The target was cytidine deaminase from Bacillota.

Target sequence: MATTEMIDLAIEVSKKAYVPYSHFPIGAVLLTKDGKIFTGVNVENASFGLTNCGERTAIFKAVSEGYQSFSELVVYGETEEPVSPCGACRQVMTEFMAPDALITLVAKDKSTKVMTLEELLPYSFRDLD

Starting nanobody, numbered sequentially along its chain: DVQLVESGGGLVNPGGSLRLSCAASGRTLSTRPIGWFRQAPGKEREFVVAIGWTRPIGDAVSLEGRFTISRDNAKNTVYLQINSLRPEDTAVYYCASFLLLEGYTGEEGVLDAYWGQGTLVTVSS

This is the structural model for those sequences.
């Protein structure tokens, strides 16, 4: 389960998001199975297909540092209901996270929705064999 | 909850070595990182080194590789080998279980921490 400190960190890092087009900052906090924490924010591009979400930013940073196993992810957005990750982010999560990994989605009032990765992307594309 | 008990401190000559132990009990600590901090007299507590479930996850650059951390998950015990000891290494050494934020060294990057009571290392001058 995400701690209050992880949720507050997701909120705090979202202030660093590069969002000149949407004005919709996302903050993500990723917990590795070794207890190292990585953060990510969305980084937008004028070519919208090149925009990178906060979740993927955190995951790609962690993988670049040699961490490839993650147990929890916290995602904050300034939304009325807990923020919903896009499909691309859900698919990227399945590459590095087990079906039972916990995803904590945080709304602007700090209310949460906790889901497993399997609940977020059921019957996902995982195994090429 | 979690309890951490340090041992292995003592008086040692400069250039000597010590091995500190941190025995964990309570909830499963074999899946949480464990690390070491130290506090010299009149100083702020500072980060030394930490080990995650599968590998080391950080160390203080100022220690120049003289400190080596290892973990025996079957015994729920973490060891700190301290080599080439200097008088400035004199401190109370604390074992802690915590989460470590990227890019930080020291207590500012520590989340969800549980602390031991400490063991004194004295290096004669």

The structures described here were modeled, and every effect on binding is a prediction drawn from them, not a measurement.

The first mutant carried T31E in the nanobody's CDR1, and it ranked about level with the starting design. Thr31 had only grazed target Lys33. Glu31 brushed the same lysine and also target Ser71, but formed no salt bridge. A charge at the rim of an interface can remain surrounded by water and contribute little, which may have been the case here. The starting design remained the reference, the design against which the next mutant was judged.

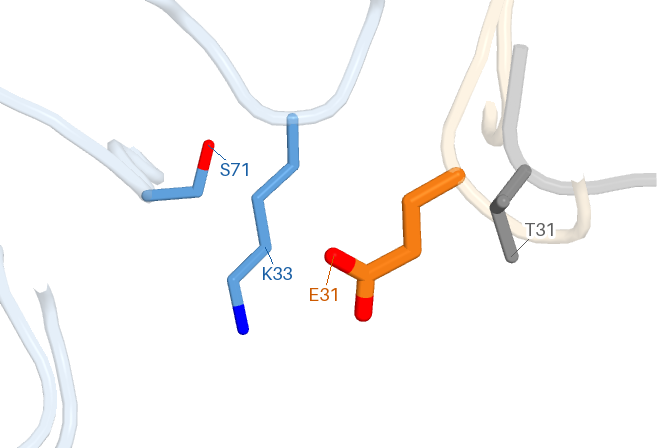
T31E beside target Lys33 and Ser71, with the old side chain in gray, the new one in orange and the target's residues in blue. In every panel, a dashed line is a polar contact in that particular model; the text counts only contacts that most of the models share.

With P56I, in CDR2, the predicted effect was positive. Pro56 had made no lasting contact with the target, whereas Ile56 lightly touched Tyr67 in a target loop. So faint a contact seemed an incomplete explanation. Replacing proline also frees a backbone angle and restores an amide hydrogen, so the substitution may have helped CDR2 settle against the target. This mutant became the reference.

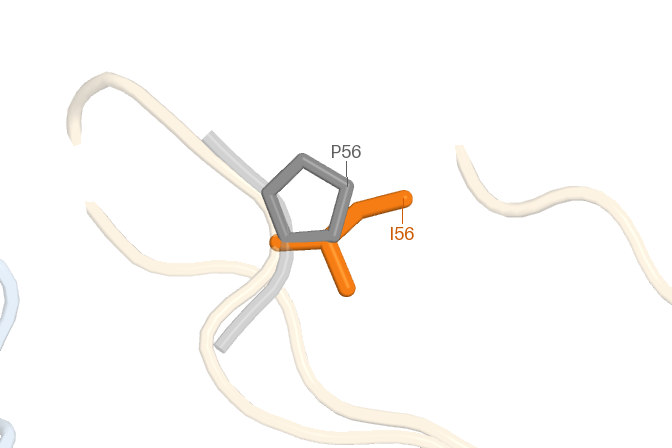
P56I, with no target residue near enough to be drawn.

At the same position, I56M came out behind in the prediction. The light touch of Ile56 on target Tyr67 disappeared, and Met56 found no stable partner. Since methionine would also have relieved the constraints of proline, backbone freedom was unlikely to be the whole story. The compact, branched shape of isoleucine may have supported the loop better than a long, flexible chain. Ile56 was kept.

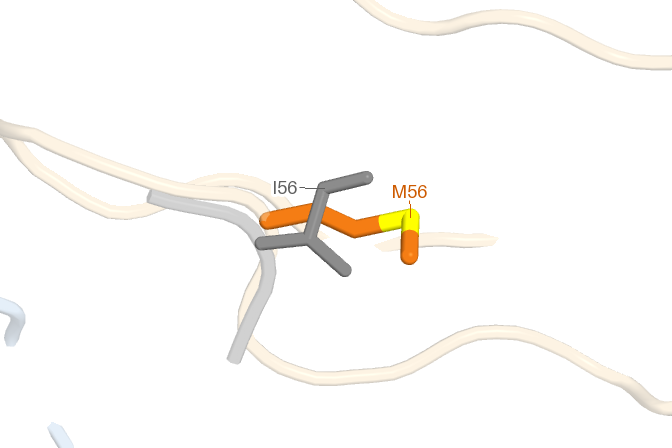
I56M, with no target residue within drawing range.

The CDR3 substitution L101K lowered predicted affinity. Leu101 had rested against Ile37 on a target strand. Lys101 lay against Leu9 of a target helix instead, and the binder's neighboring Leu100 picked up a contact with target Lys36. These new contacts apparently did not compensate for the old one. Lysine can pack through its methylene groups, but its charged tip is costly to shield from water, and it probably suited this nonpolar patch less well than leucine. The reference kept Leu101.

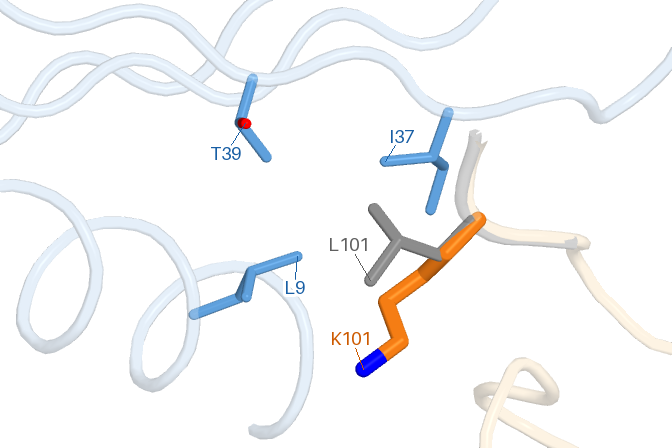
L101K with target Leu9, Ile37 and Thr39.

The mutant with I57L, in CDR2, ranked worse than the reference. The backbone of Ile57 had formed a hydrogen bond with target Lys36. Leu57 lost that bond and made only glancing contacts with target Asp34 and Tyr67. The two side chains are isomers, but isoleucine branches next to the backbone and restricts its conformation more. Moving the branch outward may therefore have shifted the main chain, a reminder that a side chain can matter to a bond in which it takes no direct part. The substitution was not retained.

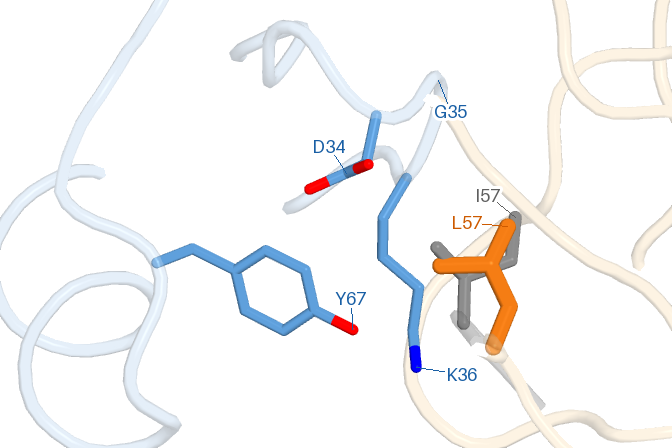
I57L among target Asp34, Gly35, Lys36 and Tyr67.

For T54D, also in CDR2, the predicted effect was negative. Thr54 had hydrogen-bonded to target Asp34 through both its backbone and its side chain. Asp54 lost these bonds and placed its own negative charge close to that of Asp34. Exchanging a hydroxyl donor for a repelling carboxylate plausibly accounted for the result, even though the binder's Arg55 gained packing against Asp34. Thr54 stayed in the reference.

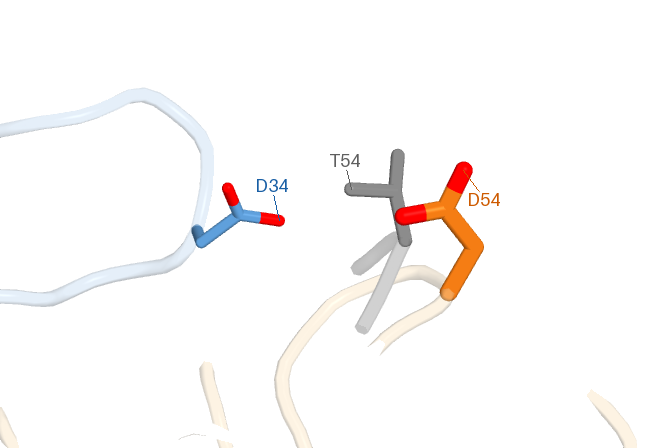
T54D next to target Asp34.

L100T, in CDR3, came out far behind in the prediction. Leu100 had joined its main chain to those of target Gly35 and Ile37 through hydrogen bonds, much as one strand pairs with another. The mutant could not be placed reliably on the target, so its contacts could not be read. Threonine has the same backbone groups as leucine, and the old bonds alone did not explain the outcome. The larger nonpolar side chain may have been needed to hold CDR3 in shape for pairing. Leu100 was retained.

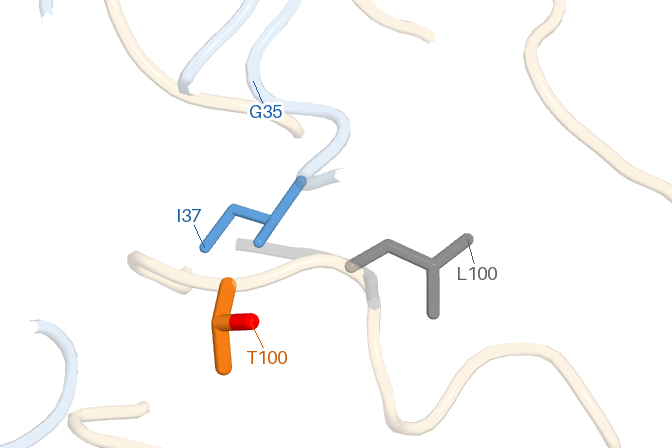
L100T laid onto the pose of the reference, with target Gly35 and Ile37.

Predicted affinity was lower with the CDR2 substitution T54I. Ile54 preserved the backbone hydrogen bond to target Asp34, but had no hydroxyl with which to reproduce the side-chain bond of Thr54. Isoleucine branches at the same carbon as threonine and is uncharged, so this comparison pointed to the hydroxyl itself. Taken with T54D, it suggested that the position needed a hydrogen-bond donor for the target's carboxylate, and that merely avoiding repulsion was insufficient. The reference was unchanged.

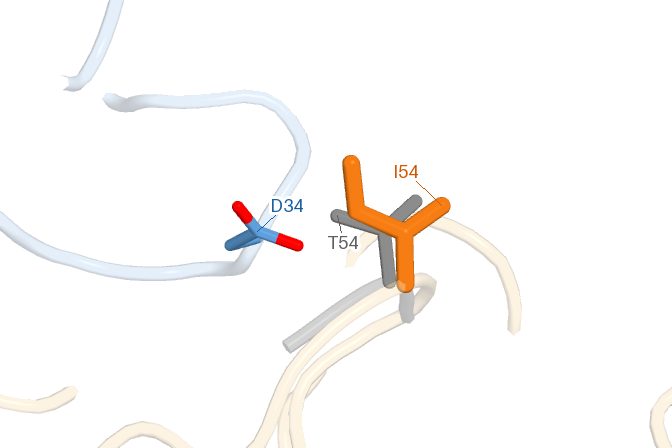
T54I next to target Asp34.

L111I, in CDR3, made no appreciable difference to the prediction. Leu111 and Ile111 both lay against Glu5 in a target helix. This contact appeared to accept either arrangement of the same nonpolar atoms, in contrast to binder position 57, where exchanging the isomers had mattered. With nothing gained, the reference kept Leu111.

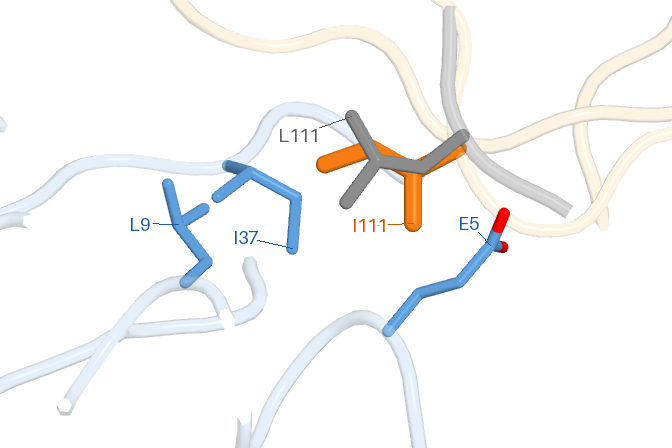
L111I with target Glu5, Leu9 and Ile37.

The mutant bearing R55I, in CDR2, ranked far worse. In the reference, Arg55 had formed a salt bridge and a backbone hydrogen bond with target Asp34, donated a hydrogen bond to the main chain of target Gly66, and packed against target Tyr67. Ile55 packed against Asp34 and Tyr67 but made none of the polar interactions. The bond between the backbone of binder Ile57 and target Lys36 was lost too. Nonpolar contact seemed a poor replacement for a guanidinium group, which supplies both charge and hydrogen-bond donors. Arg55 was kept.

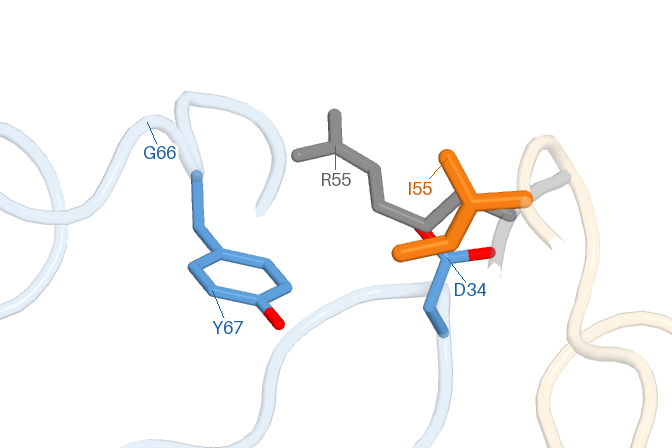
R55I with target Asp34, Gly66 and Tyr67.

R55L likewise had a strongly negative predicted effect. Leu55 retained the backbone hydrogen bond to target Asp34 and packed against that residue, but the salt bridge and the contacts with target Gly66 and Tyr67 were gone. Isoleucine had kept the tyrosine contact and leucine the backbone bond, yet neither had sufficed. Their shared shortcoming was probably that they set a hydrocarbon beside a carboxylate while removing its charged partner. The reference again kept Arg55.

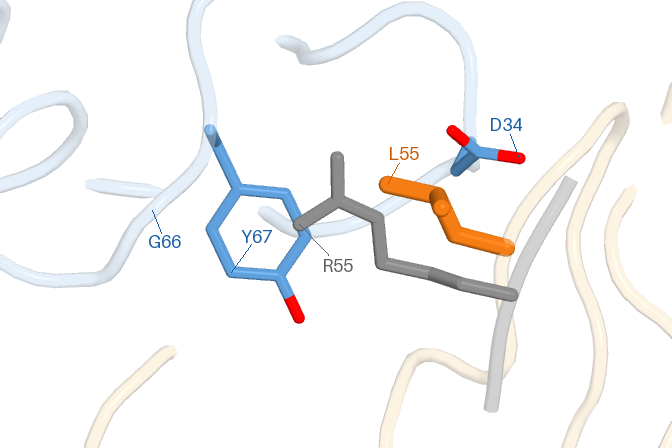
R55L with target Asp34, Gly66 and Tyr67.

With I57P in CDR2, predicted affinity was much lower. Ile57 had bonded through its backbone to target Lys36, whereas modeling of the proline mutant yielded no dependable binding arrangement. Proline lacks an amide hydrogen and locks the main chain into a narrow range of angles, either of which could have disrupted this part of the loop. The result agreed with the inference from I57L that backbone geometry mattered here, and Ile57 remained.

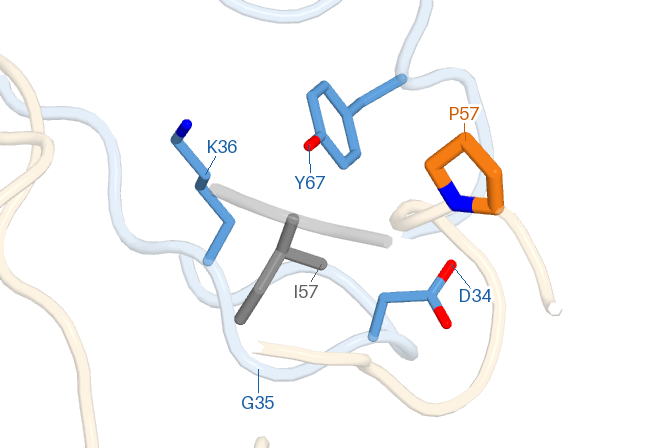
I57P superimposed on the pose of the reference, with target Asp34, Gly35, Lys36 and Tyr67.

The CDR1 substitution P33A came out ahead in the prediction. Pro33 had packed against target Gly35, while the smaller Ala33 only skimmed Gly35 and the adjacent Asp34. Elsewhere, binder Ile57 gained packing against target Tyr67. The benefit was therefore probably indirect: removing the proline ring may have given CDR2 room to fit more closely, at the price of a local contact. This mutant, which also carried Ile56, became the reference.

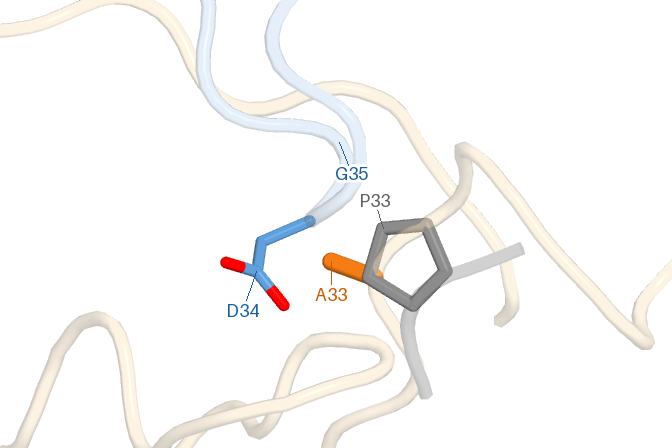
P33A beside target Asp34 and Gly35.

Against that reference, R55S in CDR2 ranked worse. Ser55 hydrogen-bonded to target Asp34, but could not reproduce the salt bridge of Arg55, its bond to the backbone of target Gly66 or its packing on target Tyr67. Binder Ile57 also lost its packing against the tyrosine. The setback was milder than with isoleucine or leucine, perhaps because serine still offered the carboxylate a polar partner, although those mutants had been compared with an earlier reference. Arg55 was retained.

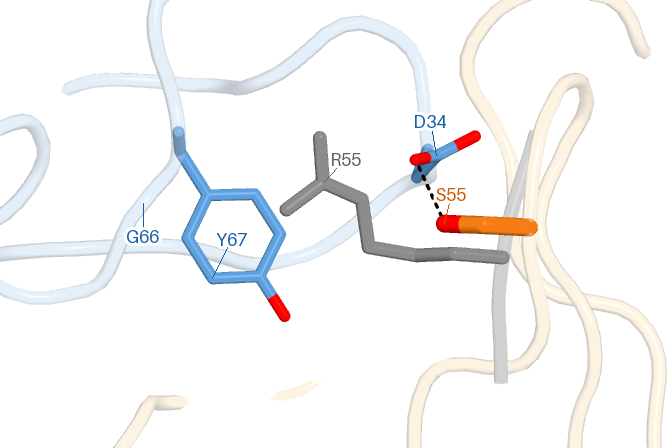
R55S with target Asp34, Gly66 and Tyr67.

For G52R, in CDR2, the predicted effect was negative and large. Gly52 had made only faint contact with target Asp34, and the arginine mutant gave no trustworthy model of the complex. A positive charge near that aspartate might have seemed attractive, but glycine often occupies places with no room for a side chain, or adopts backbone angles that other residues disfavor. Crowding or distortion of the loop was thus a plausible cause, and Gly52 was kept.

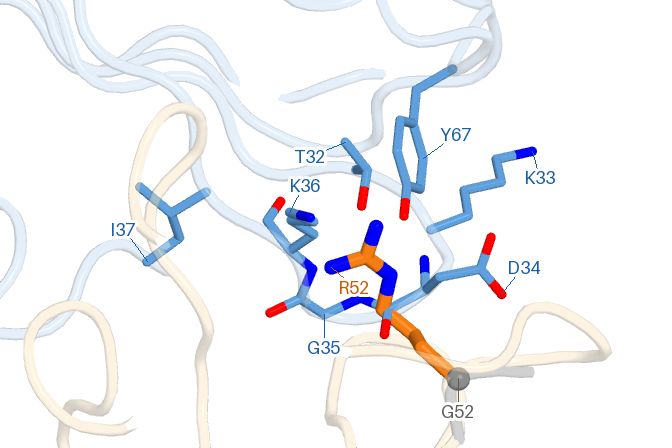
G52R laid onto the pose of the reference, with target residues Thr32 through Ile37 and Tyr67.

The best design overall combined P56I and P33A. It ranked far better than the starting nanobody, and its interface was predicted with confidence.

Final sequence: DVQLVESGGGLVNPGGSLRLSCAASGRTLSTRAIGWFRQAPGKEREFVVAIGWTRIIGDAVSLEGRFTISRDNAKNTVYLQINSLRPEDTAVYYCASFLLLEGYTGEEGVLDAYWGQGTLVTVSS

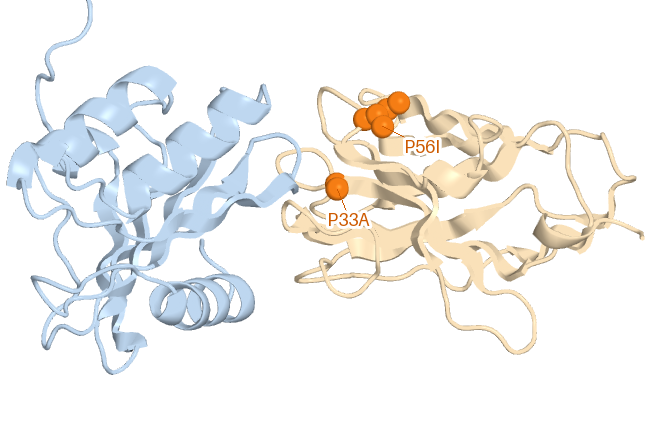
The whole final complex, with the target in pale blue, the nanobody in pale orange and the side chains that differ from the start as orange spheres.

On this target, the predictions favored a binder that surrounded Asp34 with polar partners and paired with the adjoining strand. In CDR2, the backbones of Trp53 and Thr54 bonded to that aspartate. Position 54 did best with the hydroxyl of threonine, and position 55 with arginine, which combined charge with enough reach for target Gly66 and Tyr67. Isoleucine was preferred at binder position 56, and also at 57, where it finally packed against target Lys36 and Tyr67. Small residues were favored nearby, with alanine at binder position 33 and glycine at 52.

In CDR3, the predictions favored leucine at 100, whose backbone paired with target Gly35 and Ile37, and leucine at 101 against Ile37. Binder Leu99 covered target Met6, Leu31 and Ile37, Glu102 extended the backbone pairing and formed a salt bridge with target Lys61, and Asp112 met target Thr3 and Glu5, though none of these three was varied. Binder positions 31 and 111 tolerated the substitutions tried. The changes to avoid, as modeled, were acidic or nonpolar replacements for the residues bonding to target Asp34, a lysine on the nonpolar patch by target Ile37, bulk at binder position 52, and substitutions at 57 or 100 that risked disturbing the binder's backbone.